Student: The target is an acylphosphatase from Candidatus Peregrinibacteria, possibly just one domain of it. Its sequence is: MPARSIHITGKVQNVCFRAAAQEKAKECGLCGWVRNTKQGGVEIYAEGDENALDALEQWCHSGPSAAKVERVTTKEAEQEGLSDFTIAY

The starting design, a 94-residue minibinder, is: QRLFMVAILTKDGKVEPYKDVSQKEMEKILKENKKNKYALIYEDEDGIADIDALGFSEKQQEIISNLFNSYVKKGKKITAEALASFLIEAAKNQ

Where is the site?

Tutor: It spans the target's Q13–C16 loop, the helix from F17 to Q22, and nearby N36, K38, G63–A66, I87 and Y89. All structures and outcomes here are predictions, and none rests on measured binding. Each trial mutates the working design, the best binder so far.

Student: Trial 1 is Y42F, in the binder's third strand. What does Y42 touch?

Tutor: That is unknown, since the starting design has no reliable placement on the target. The mutant underperforms in silico. It cannot be placed either, so contacts offer no explanation.

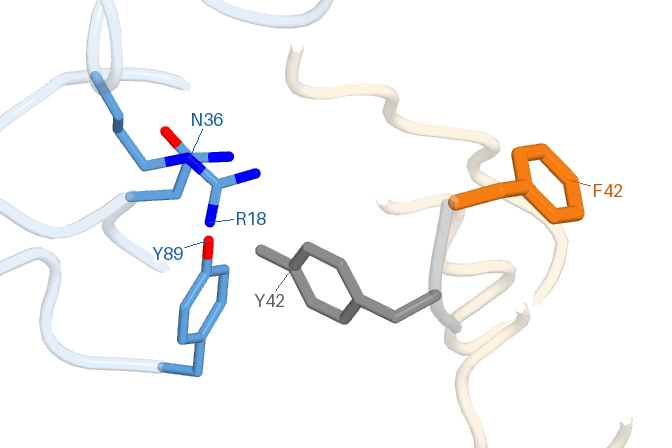
Y42F near target R18, N36 and Y89, with the old side chain gray, the new one orange and target residues blue. In every panel, a dashed line is a polar contact in that particular model; some don't hold up in repeat predictions, and the text doesn't count them.

Student: Trial 2 is D50F, in the fourth strand, again with no known contacts. What happens?

Tutor: Computed binding goes up sharply, making this the working design. F50 only grazes target Q13, N14, R18 and N36, so removing the carboxylate may matter as much as adding the ring.

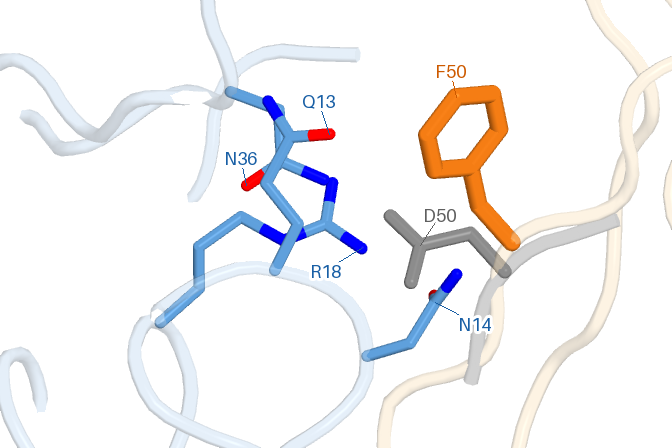
D50F with target Q13, N14, R18 and N36.

Student: What about I51F in trial 3?

Tutor: I51 rests against target N14 and makes backbone hydrogen bonds to N14 and R18. The mutant outperforms in silico and is kept. F51 retains those contacts and reaches target C16, probably covering more of the loop with its ring.

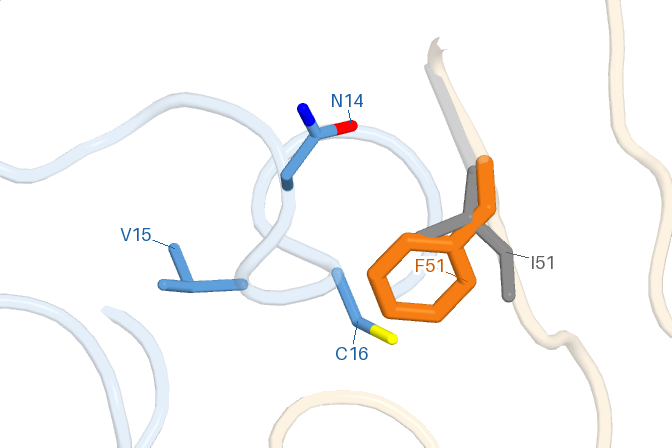
I51F with target N14, V15 and C16.

Student: And trial 4, E16I, in the second strand?

Tutor: Binder E16 has no lasting contact with the target. Computed binding goes up, so the mutation stays. I16 makes none either; isoleucine's preference for strands might steady the binder's fold.

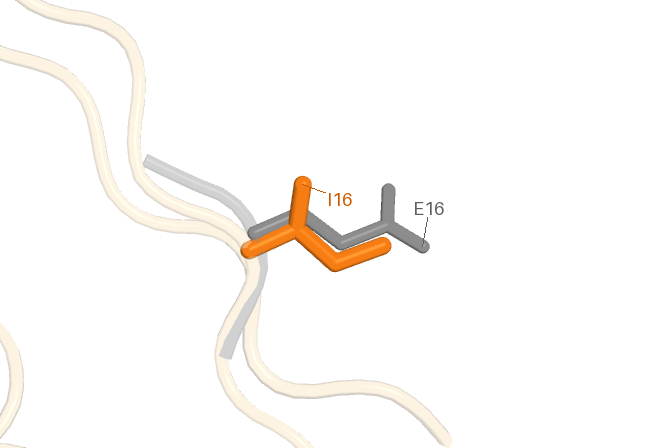
E16I, with no target residue close enough to draw.

Student: How does trial 5, F50H+S65A, fare?

Tutor: F50 has only its glancing contacts, and binder S65, in the second helix, brushes target N14, V15 and C16. The pair outperforms in silico and carries forward. H50 lies against target N36 and hydrogen-bonds to it, while A65 skims N14, V15 and A66. A polar ring plausibly suits asparagine, but neither mutation can take sole credit.

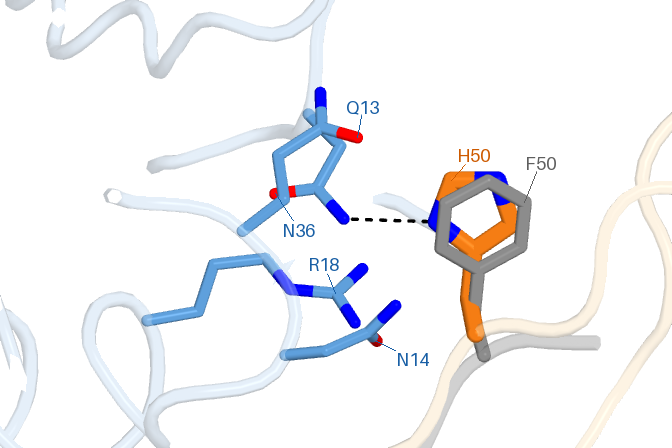
F50H with target Q13, N14, R18 and N36.

Student: Trial 6 is L40H+H50D. What do those positions hold?

Tutor: L40, in the third strand, leans on target Y89, and H50 holds target N36. Computed binding goes down steeply. The binder can no longer be placed reliably, and this trial alone cannot apportion blame.

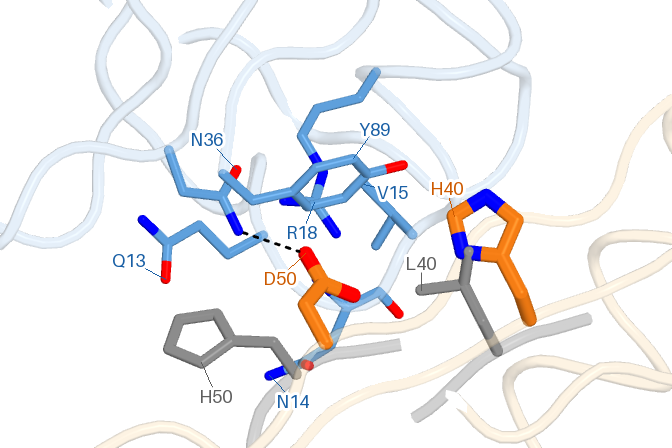
L40H+H50D with target Q13, N14, V15, R18, N36 and Y89.

Student: What does E45S, a loop mutation, do in trial 7?

Tutor: E45 forms a salt bridge with target K38. Computed binding is essentially unchanged, and E45 stays. Serine hydrogen-bonds to K38 instead, so the charge pairing seems dispensable.

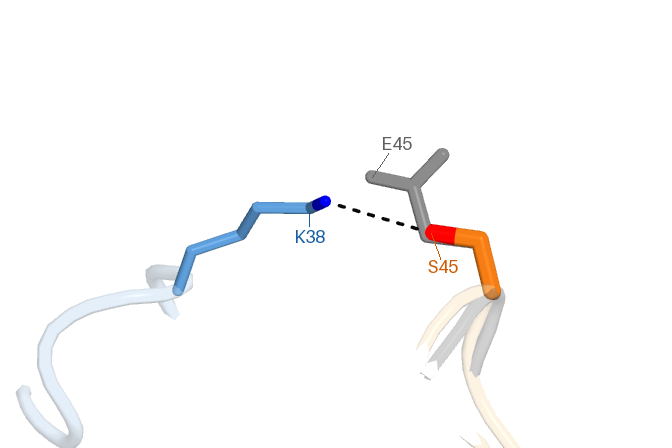
E45S with target K38.

Student: And L40R in trial 8?

Tutor: It replaces the leucine against target Y89, and underperforms badly in silico. R40 hydrogen-bonds to Y89 but loses the packing, apparently a poor trade. Its positive charge may also be unwelcome near target R18.

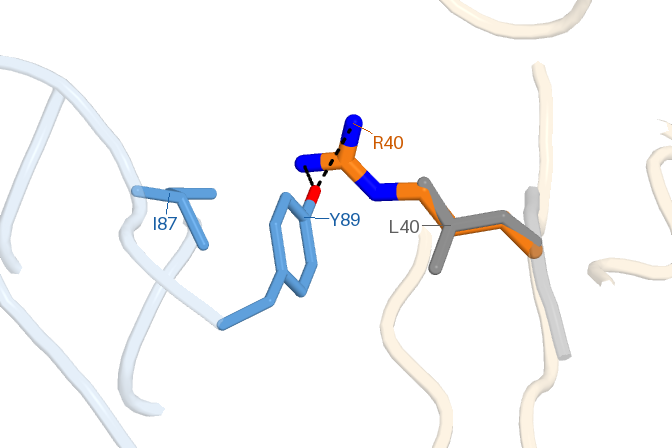
L40R with target I87 and Y89.

Student: Trial 9 combines K35G+L54F. Where do they sit?

Tutor: K35 is in a loop without steady target contact; L54, in the fourth strand, touches target A19. Computed binding goes up, and both are adopted. G35 stays clear of the target, F54 spans A19 and I87, and binder D52 gains packing against target R18. Fuller hydrophobic coverage is a likely reason, though the mutations are not separated.

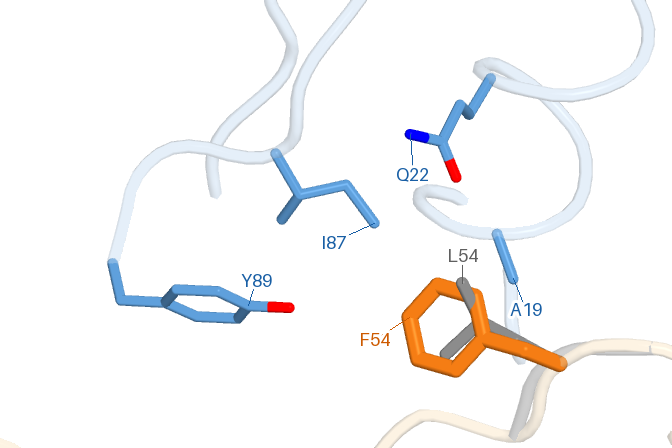
L54F with target A19, Q22, I87 and Y89.

Student: What happens with H50D alone, in trial 10?

Tutor: Replacing the histidine that lies against target N36 sends computed binding far down. D50 still hydrogen-bonds to N36 and adds a salt bridge with target R18, and binder A65 settles against V15. But packing with N36 disappears, as does binder Y42's with R18. The bridge probably cannot repay the lost packing and the cost of pulling a carboxylate from water.

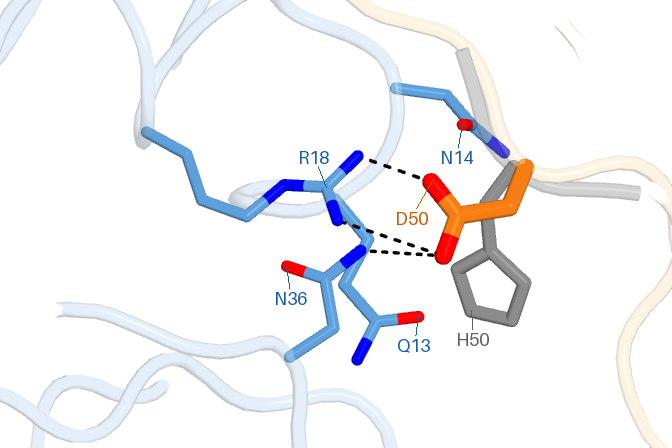
H50D with target Q13, N14, R18 and N36.

Student: Trial 11 is D52Q. What is the aspartate doing?

Tutor: From the fourth strand it nestles against target R18 and A19, forming a salt bridge with R18 and a hydrogen bond to A19's backbone. The mutant underperforms in silico by a wide margin. Q52 touches C16, R18 and A19 and hydrogen-bonds to R18, but loses the bridge and the bond to A19. This spot seems to need a short, charged side chain.

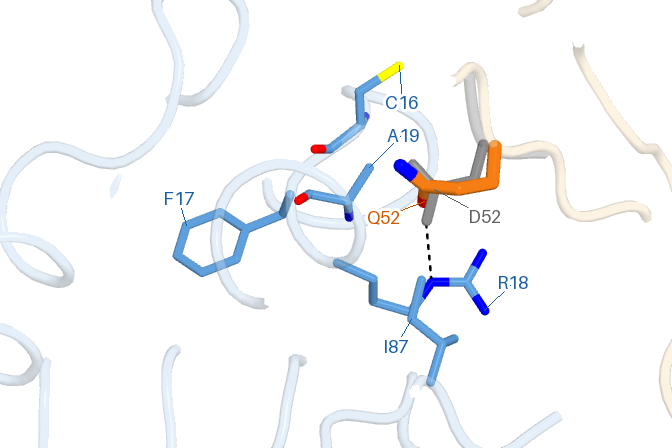
D52Q with target C16, F17, R18, A19 and I87.

Student: How about N69Y, in the second helix, for trial 12?

Tutor: N69 hydrogen-bonds to the backbone of target N14. Computed binding goes down. Y69 finds no lasting partner, and binder E58 loses target P64 and S65, suggesting that the bulky ring shifts the helix.

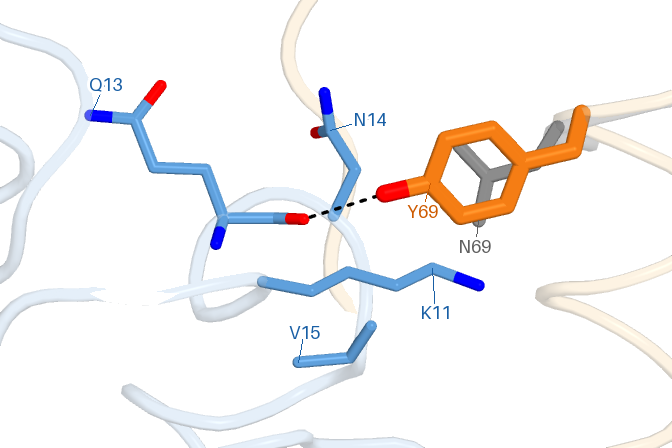
N69Y with target K11, Q13, N14 and V15.

Student: And trial 13, A49G+H50D?

Tutor: A49's backbone hydrogen-bonds to target N14, and H50 holds N36. The pair underperforms heavily in silico. No dependable placement remains; glycine may loosen the strand, but H50D is already very costly alone.

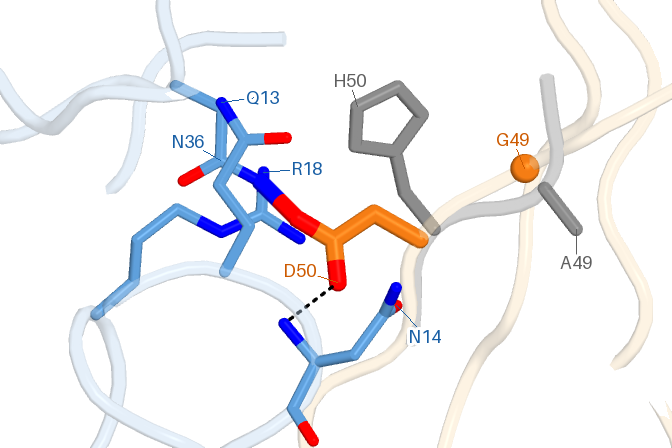
A49G+H50D with target Q13, N14, R18 and N36.

Student: What comes of L40H+I48Q in trial 14?

Tutor: L40 touches target Y89, while I48, in the fourth strand, has no stable contact. Computed binding holds about level, and neither is adopted. H40 keeps Y89 and hydrogen-bonds to target R18; Q48 stays unengaged. Binder Q23 and D52 gain contacts while Y42, E58 and E62 lose some, perhaps cancelling out. This points to H50D as the main problem in trial 6.

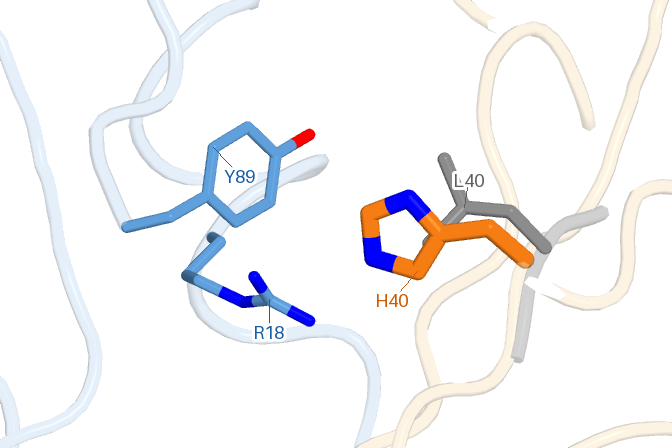
L40H with target R18 and Y89.

Student: Trial 15 is L40F+A49S. What changes?

Tutor: These replace the leucine against target Y89 and the alanine backbone-bonded to target N14. The combination outperforms in silico and becomes the working design. F40 contacts both R18 and Y89, S49 keeps the backbone bond, and binder Q23 reaches Y89, although F51 loses its backbone bond to R18. The broad ring probably suits those flat side chains, but serine may contribute too.

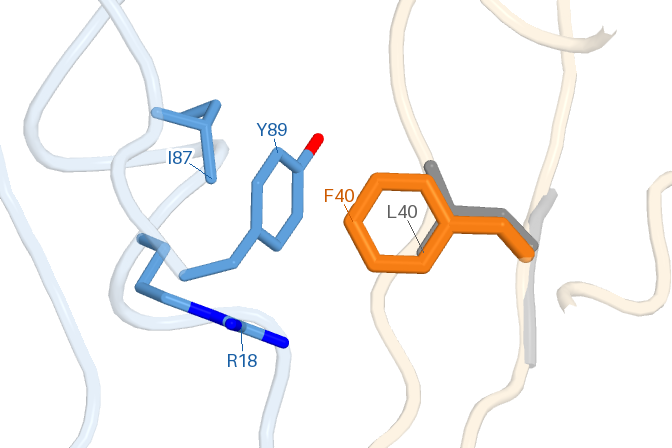
L40F with target R18, I87 and Y89.

Student: How does H50D do on this background, in trial 16?

Tutor: H50 still holds target N36, and computed binding goes down drastically without it. D50 keeps the hydrogen bond but not the packing, and binder S49 loses its bond to target N14. The hydrogen bond alone appears insufficient.

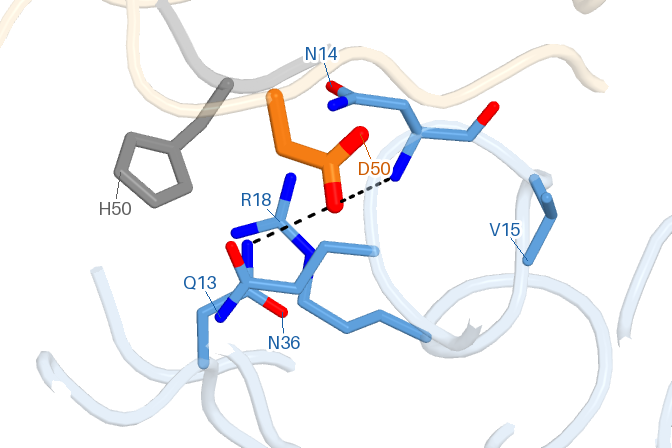
H50D with target Q13, N14, V15, R18 and N36.

Student: What about Y38F+F54Q in trial 17?

Tutor: Y38, in the third strand, has no regular target contact, while F54 covers target A19 and I87. The design underperforms greatly in silico. F38 remains unengaged, and Q54 merely brushes A19 and Q22. Lost hydrophobic packing is the likelier cause, though Y38F is not tested alone.

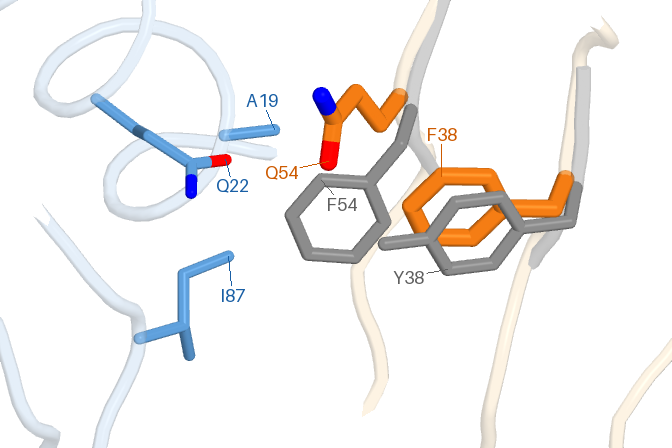
Y38F+F54Q with target A19, Q22 and I87.

Student: And R2I+F51Y in trial 18?

Tutor: R2, in a loop, grazes target Y89; F51 lies against target N14 and C16, with a backbone bond to N14. Computed binding goes down a long way. I2 still grazes Y89, and Y51 keeps its contacts and adds a hydrogen bond to N14's backbone. However, binder E58 and N69 lose their bonds to the backbones of target S65 and N14. The hydroxyl may displace the second helix, though R2I could share the blame.

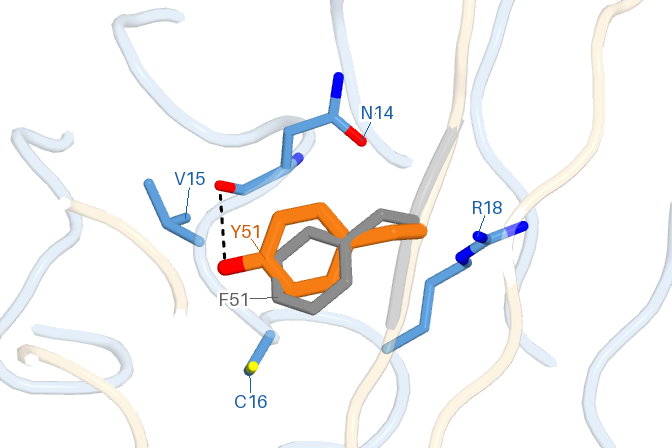
F51Y with target N14, V15, C16 and R18.

Student: Which design is best overall?

Tutor: The one from trial 15, carrying E16I+K35G+L40F+A49S+D50H+I51F+L54F+S65A. It far outperforms the start in silico, with a confidently predicted interface. Its sequence is: QRLFMVAILTKDGKVIPYKDVSQKEMEKILKENKGNKYAFIYEDEDGISHFDAFGFSEKQQEIIANLFNSYVKKGKKITAEALASFLIEAAKNQ

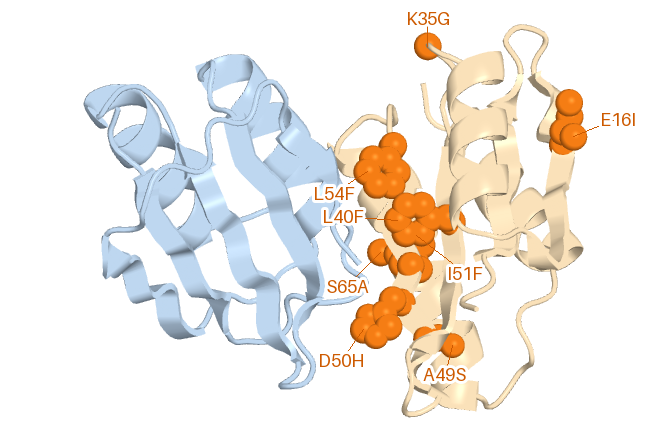
The final complex, with the target pale blue, the binder pale orange and side chains that differ from the start as orange spheres.

Student: So what does this target want from a binder?

Tutor: The predictions favor a strand whose backbone, at binder positions 49 and 51, bonds to target N14. Along it they favor histidine at 50 against N36, phenylalanine at 51 over N14 and C16, aspartate at 52 paired with R18, and a large hydrophobic residue at 54 covering A19 and I87.

Alongside, binder F40 and Y42 meet target R18 and Y89, with F4 and Q23 also touching Y89. The binder's second helix lines the target's loops through E58, Q61, A65, F68 and N69, with asparagine preferred over tyrosine at 69.

The predictions argue against aspartate at 50, arginine at 40 and glutamine at 52, and less certainly against tyrosine at 51 and glutamine at 54. On this surface, a new polar bond seldom seems to make up for lost packing.